Side-chain swaps in a minibinder for a bacterial DUF2442 domain-containing protein

The target is a bacterial DUF2442 domain-containing protein: MNPRVKTVVAKDDHTLELQFESGEVGIYDFNPHLEFGIFQELKDLDYFRQARVENGTVAWPNEQDVCPDTLYEGSLKLANRDQS

The starting binder is: GPSIEEVEKRIIVDGIEYTVVVIFDRLKKRLTVIVYSKKDPELLRRGVSIENLKAPMGAVRSKGRAELELPVKELPKTITLKIRGKRVKVELKR

The predicted pose of the binder on its target:
Amino acid sequence: MNPRVKTVVAKDDHTLELQFESGEVGIYDFNPHLEFGIFQELKDLDYFRQARVENGTVAWPNEQDVCPDTLYEGSLKLANRDQS
Amino acid sequence: GPSIEEVEKRIIVDGIEYTVVVIFDRLKKRLTVIVYSKKDPELLRRGVSIENLKAPMGAVRSKGRAELELPVKELPKTITLKIRGKRVKVELKR
Repeated sequence: MNPRVKTVVAKDDHTLELQFESGEVGIYDFNPHLEFGIFQELKDLDYFRQARVENGTVAWPNEQDVCPDTLYEGSLKLANRDQS
Repeated sequence: GPSIEEVEKRIIVDGIEYTVVVIFDRLKKRLTVIVYSKKDPELLRRGVSIENLKAPMGAVRSKGRAELELPVKELPKTITLKIRGKRVKVELKR
């Protein structure tokens, strides 16, 4: 089972900065996915910034939940953040 | 022929039956994949992915189904589903 999301920061470029329970940090890019499907509402940056962690993944107020495997498997991994 | 092509398959993963519905809109070049099971309403939370398609899997109005949508040129011959840590290859064409 892939690591679950611990924290999220929505960025002004339609990316999410994610810290996973493994300590890994990743960047998930929503830009290719804003023109169709269930994530179209995220195009509004004010709405996108309302991302929050729920049940180990990311959700928005109008019930858009992202599958946690999507976030882990689709994020560009950065070096693990120093916990200091 | 029809502008909308729909394929429905049933698969078993660890004793649970899942329904996979694949919808291809030929005119719009859009593929939609929907995965659900009445016996696994927590599918989205447990995680599901489609290894050979690059699109976010998610839900809006139901925690009992997962879906993705992406542009494609044609209906893929197969998709590889990962549910509950298991890979299942689903044939869409003969």

Every structure and effect described here comes from a computed prediction, not from a measurement.

The binder's Val60 sits in a strand and packs against the target's Ile38. Would Val60Ser hurt binding? Yes, it is predicted to hurt badly, and the mutant has no reliable placement on the target. Serine is small and polar, so it probably loses both the hydrophobic contact and valine's preference for strands.

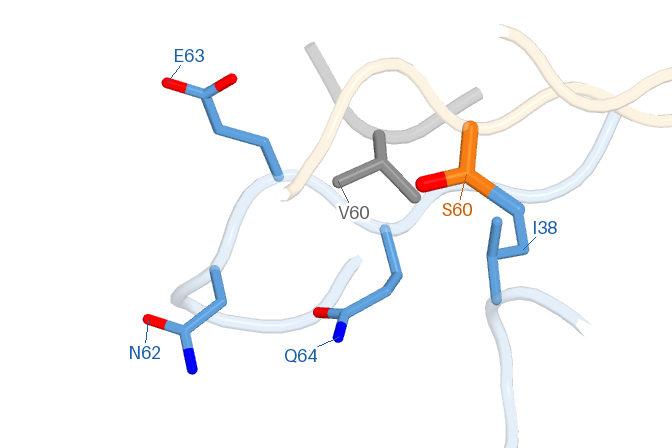
Val60Ser near the target's Ile38, Glu63 and Gln64, with the old side chain gray, the new one orange and target residues blue. In every panel, a dashed line is a polar contact in that particular model; the discussion ignores those that don't recur across predictions.

Leu44, in a binder loop, rests against the target's Asp65 and Cys67. Does Leu44Gln tend to improve or spoil binding? It tends to spoil it severely in the prediction, leaving the binding position uncertain. Neutral, polar glutamine may give up leucine's greasy packing without offering anything strong in return.

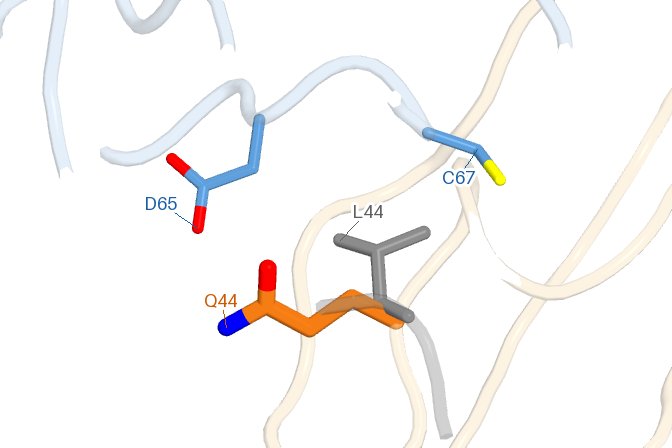
Leu44Gln, laid onto the earlier pose, with the target's Asp65 and Cys67.

The binder's Gly58 lies in a strand, just grazing the target's Ile38, Phe39 and Asp65 through Cys67. Does Gly58Ile make it bind better? No, predicted binding is far worse, with no dependable complex. The neighboring binder residues hydrogen-bond to the target's backbone, and a bulky side chain here could wedge the chains apart.

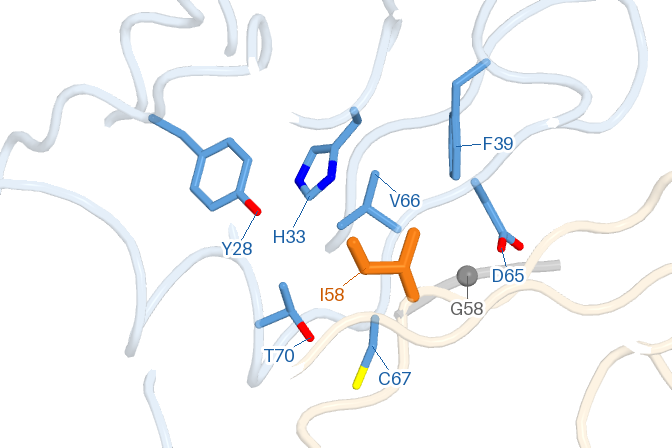
Gly58Ile among the target's Phe39, Asp65, Val66 and Cys67.

Glu69, on another binder strand, lies against the target's Phe36 and Gly37. Would Glu69Ile weaken the binder's hold? Yes, it should weaken it greatly, and no convincing arrangement emerges. A nearby aromatic ring might seem to invite a hydrophobic partner, but this spot may depend on glutamate's polar tip.

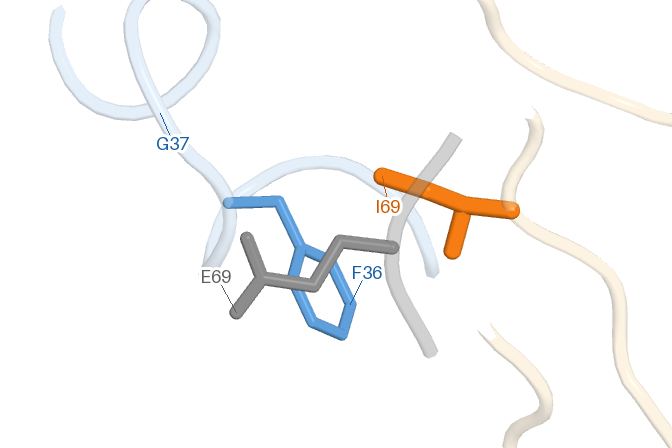
Glu69Ile with the target's Phe36 and Gly37.

Does Glu69Leu, at that same contact with the target's Phe36 and Gly37, help or harm? It is expected to do great harm, again leaving the docking in doubt. Two differently shaped hydrophobic residues fare alike, which suggests that losing the carboxylate matters more than where the replacement branches.

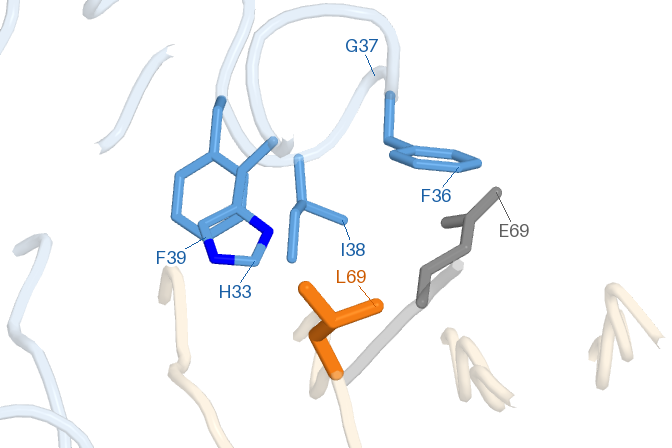
Glu69Leu near the target's Phe36, Gly37 and Ile38.

Back at the binder's Leu44, which touches the target's Asp65 and Cys67, does Leu44Arg give better binding? Yes, predicted binding rises sharply, and this mutant becomes the best design so far. Arg44 still packs on Cys67 and adds a salt bridge to Asp65. Elsewhere, the binder's Pro56 gains contact with the target's Phe30, and its Arg61 forms a salt bridge with the target's Glu63. Arginine probably succeeds where glutamine does not because it combines a long stem for packing with a charge that complements the aspartate.

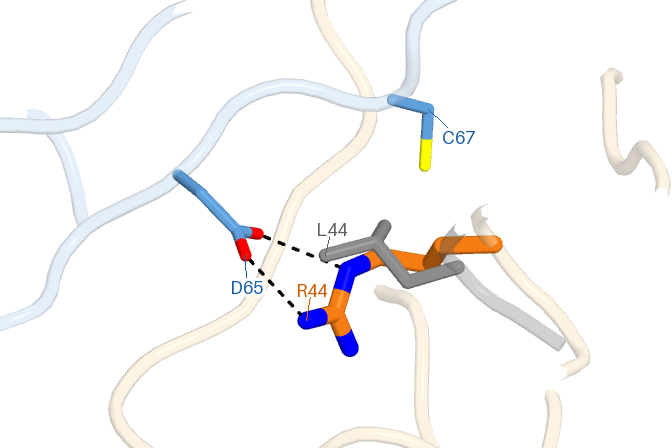
Leu44Arg with the target's Asp65 and Cys67.

With Arg44 carried forward, would Arg30Lys hurt, given that the binder's Arg30 leans from its strand onto the target's Phe36? Yes, the predicted loss is large, and the mutant finds no clear resting place. The charge is unchanged, so the explanation may be arginine's reach or its flat guanidinium group, which suits an aromatic ring.

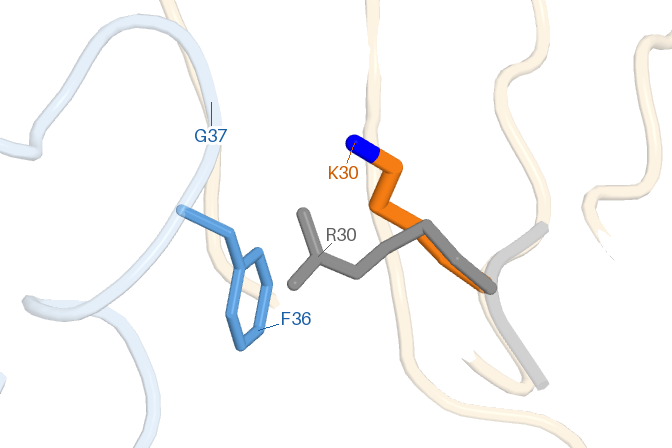
Arg30Lys, laid onto the earlier pose, with the target's Phe36 and Gly37.

Gly47, in a binder loop, only brushes the target's Arg4 and Asp69. Is Gly47Glu likely to improve or spoil binding? It is likely to spoil it badly, and the modelled placement becomes unreliable. Glutamate might pair with Arg4, but it could also repel Asp69 or strain a loop that needs glycine's flexibility.

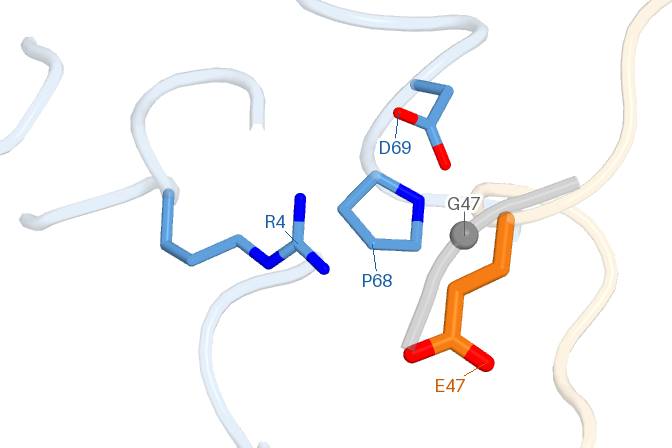
Gly47Glu, laid onto the earlier pose, with the target's Arg4, Pro68 and Asp69.

The binder's Ala59, in a strand, shares a backbone hydrogen bond with the target's Asp65. Does Ala59Gly strengthen binding? Yes, predicted binding goes up, making this the best design so far. The backbone bond remains, the binder's Val60 now packs on the target's Glu63, and its Lys63 gains a salt bridge to the target's Asp65. The binder's Glu69 loses a hydrogen bond to the backbone of the target's Gly37. Removing the methyl group may let the strand settle more comfortably against the target.

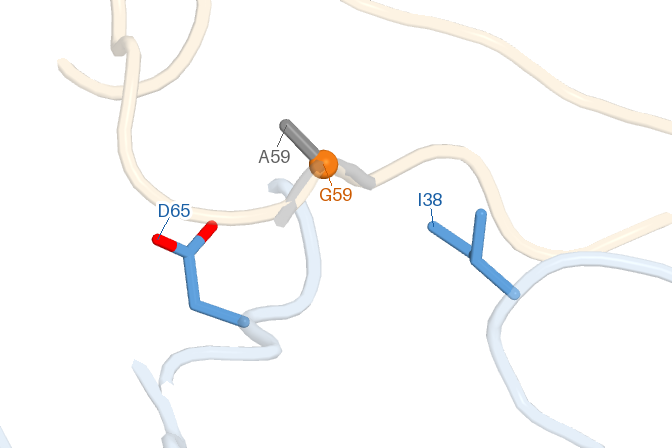
Ala59Gly with the target's Ile38 and Asp65.

The design now carries Arg44 and Gly59. Would Lys63Leu, in the binder loop that forms that new salt bridge to the target's Asp65, hurt binding? Yes, it is predicted to hurt greatly, with no trustworthy complex. Leucine cannot pair with an acid, so losing the salt bridge is the likely cause.

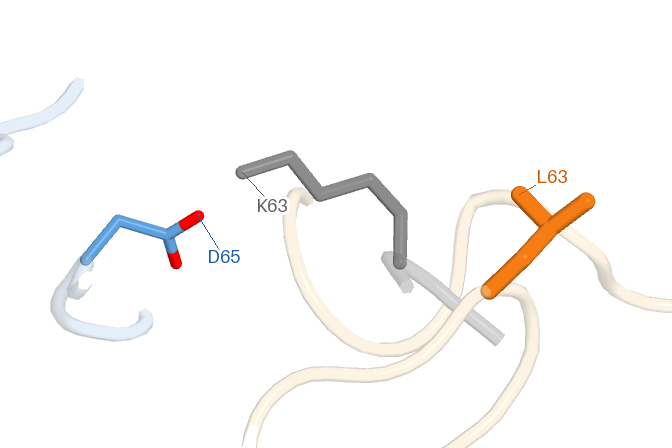
Lys63Leu, laid onto the earlier pose, with the target's Asp65.

Lys82 extends from a binder strand to form a salt bridge with Glu73, on a target helix. Does Lys82Asn improve or spoil binding? It is expected to spoil it severely, leaving the binder's position unresolved. Asparagine is shorter and uncharged, and probably cannot hold the glutamate.

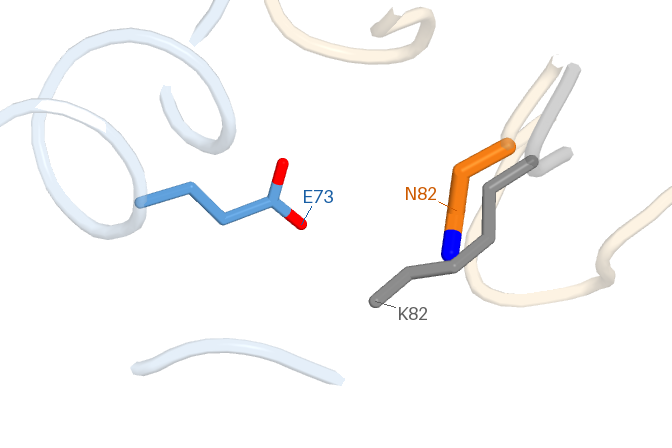
Lys82Asn, laid onto the earlier pose, with the target's Glu73.

Ser49, also in a binder strand, hydrogen-bonds to the same target Glu73. Does Ser49Lys make for better binding? No, predicted binding falls steeply, and no settled fit appears. Although the charge looks suitable, lysine may be too long for a gap that serine already spans, and the binder's Lys82 already supplies a positive partner.

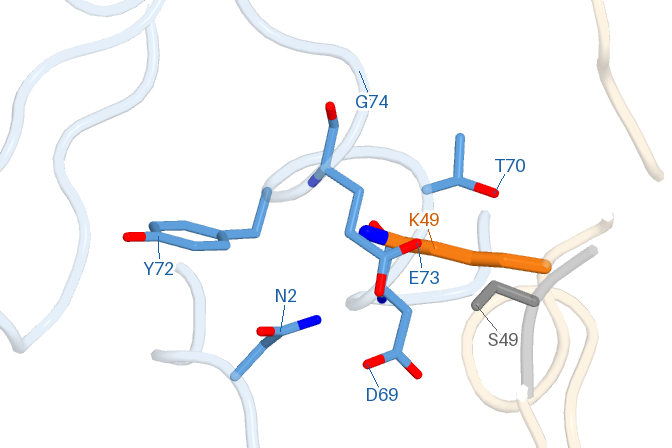
Ser49Lys, laid onto the earlier pose, near the target's Asp69, Thr70 and Glu73.

Met57, in a binder loop, packs on the target's Cys67, while its backbone hydrogen-bonds to the Cys67 backbone and to the target's Thr70. Would Met57Tyr hurt? Yes, it should hurt a great deal, and the predicted docking is doubtful. A rigid ring may not fit where flexible methionine does, and could pull those backbone bonds out of line.

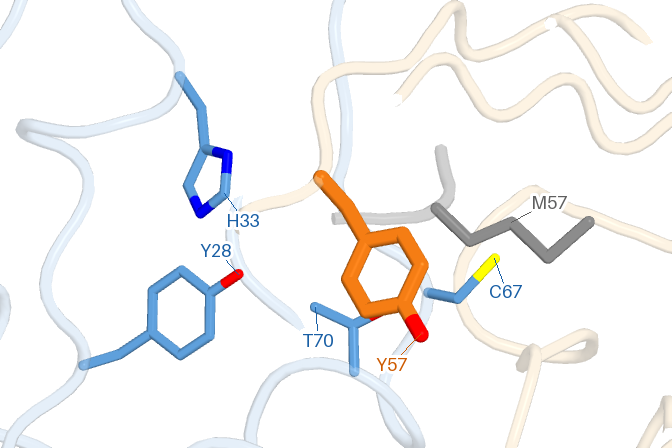
Met57Tyr, laid onto the earlier pose, with the target's Tyr28, His33, Cys67 and Thr70.

The binder's Pro56, in the same loop, nestles against the target's Tyr28, Phe30, His33 and Phe39. Does Pro56Val help or harm? The prediction is severe harm, with no secure placement. Valine is hydrophobic too, so what is missed is probably proline's ring, which packs well against aromatics and holds the loop in shape.

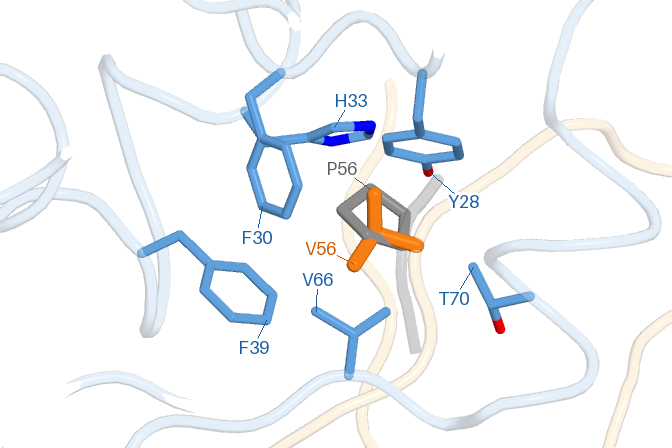
Pro56Val among the target's Tyr28, Phe30, His33 and Phe39.

Next along that binder loop, Ala55 makes only glancing contact with the target's Tyr28, His33 and Thr70. Does Ala55Leu improve binding? No, the mutant is predicted to bind far worse and has no reliable position. Light contact need not mean spare room, and leucine may crowd the loop.

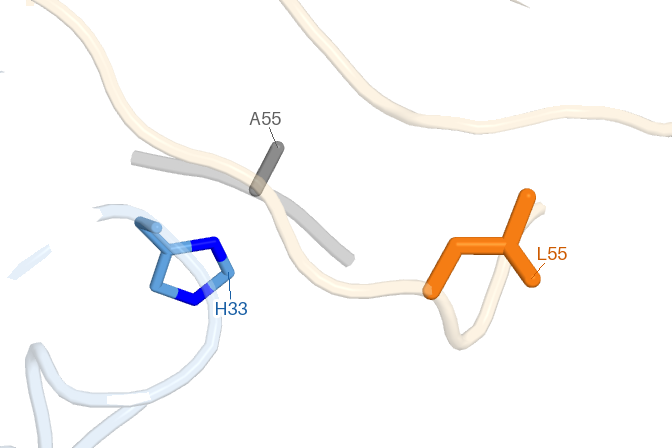
Ala55Leu, laid onto the earlier pose, with the target's His33.

Would Ala55His, in that same spot beside the target's Tyr28, His33 and Thr70, hurt binding? Yes, a large loss is predicted, and the binder shifts on the target. His55 packs on the target's Asp69 and hydrogen-bonds to its Thr70, while the binder's Pro56 gains contact with the target's Cys67. The binder's Arg44 leaves the target's Asp65 and Cys67 for Glu63, and the binder's Arg45 trades the target's Arg4 for a salt bridge with Asp65. As with leucine, the larger side chain seems not to fit the original arrangement, and the new contacts do not make up for that.

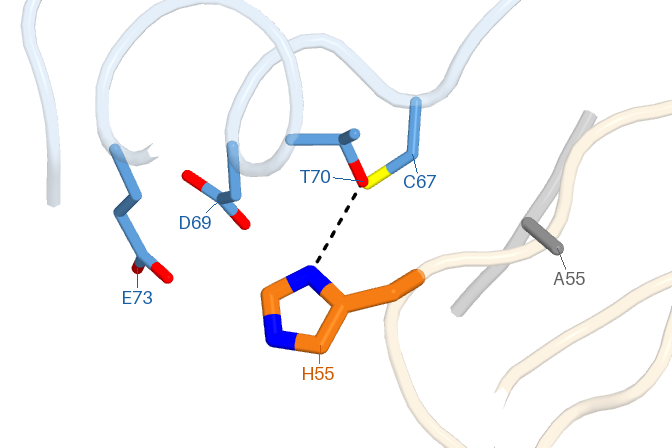
Ala55His, with the old binder laid onto the new pose, near the target's Cys67, Asp69, Thr70 and Glu73.

Arg46, in a binder loop, hydrogen-bonds through its backbone to the target's Arg4. Does Arg46Gln tend to improve or spoil binding? It tends to spoil it badly in the prediction, leaving no dependable complex. Glutamine could make the same backbone bond, so that contact does not explain the result. Losing positive charge near an acidic surface is one possibility.

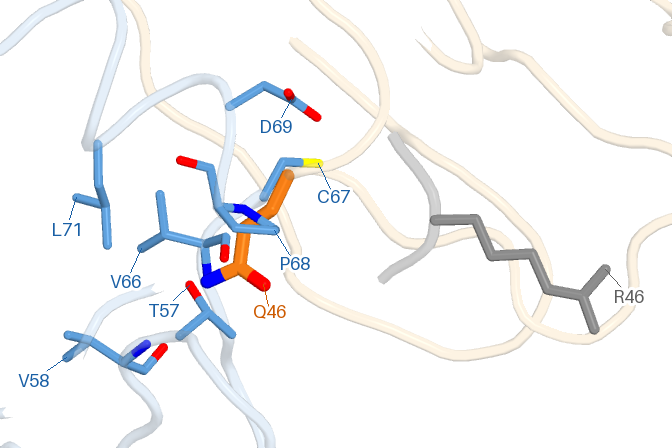
Arg46Gln, laid onto the earlier pose, near the target's Val66, Cys67, Pro68 and Asp69.

Ile83, in a binder strand, has no lasting contact with the target. Does Ile83Phe make the design bind better? No, predicted binding is worse. Phe83 also stays clear of the target, but the binder's Val60 loses its packing on the target's Glu63. The effect is presumably indirect, perhaps through a change in the binder's own packing.

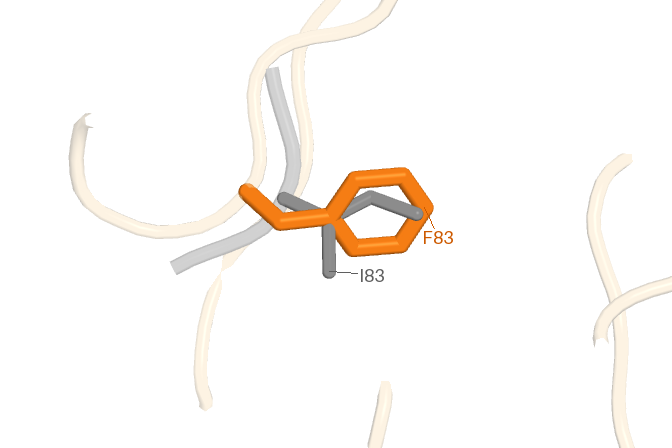
Ile83Phe, with no target residue close enough to be drawn.

The best design overall carries Leu44Arg and Ala59Gly. It has a confidently modelled interface and is predicted to bind far better than the starting binder: GPSIEEVEKRIIVDGIEYTVVVIFDRLKKRLTVIVYSKKDPELRRRGVSIENLKAPMGGVRSKGRAELELPVKELPKTITLKIRGKRVKVELKR

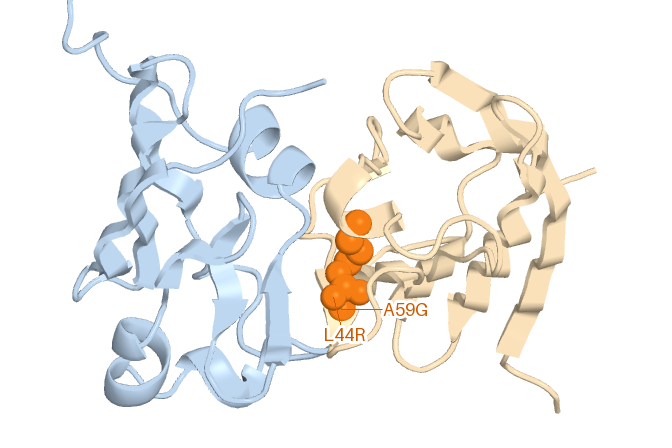
The whole final complex, with the target pale blue, the binder pale orange and the side chains that differ from the start as orange spheres.

The predictions favor a binder that lies close along the target's Glu63 to Cys67, with backbone hydrogen bonds from binder positions 57, 59 and 61. That approach suits glycine at 58 and 59 and flexible methionine at 57. The target's acids favor well-placed partners: the binder's Arg44 and Lys63 for Asp65, and its Lys82 and short Ser49 for Glu73.

On the aromatic and hydrophobic side, the predictions favor the binder's Pro56 against the target's Tyr28, Phe30, His33 and Phe39, its Val60 against Ile38, and its Arg30 and Glu69 against Phe36. Near the target's Arg4, they favor keeping the binder's Arg46 and Gly47. They disfavor extra bulk at binder positions 47, 49, 55, 57 and 58, removal of the charges at 30, 46, 63, 69 and 82 or even a change in their shape as at 30, and an aromatic ring at 83, away from the interface.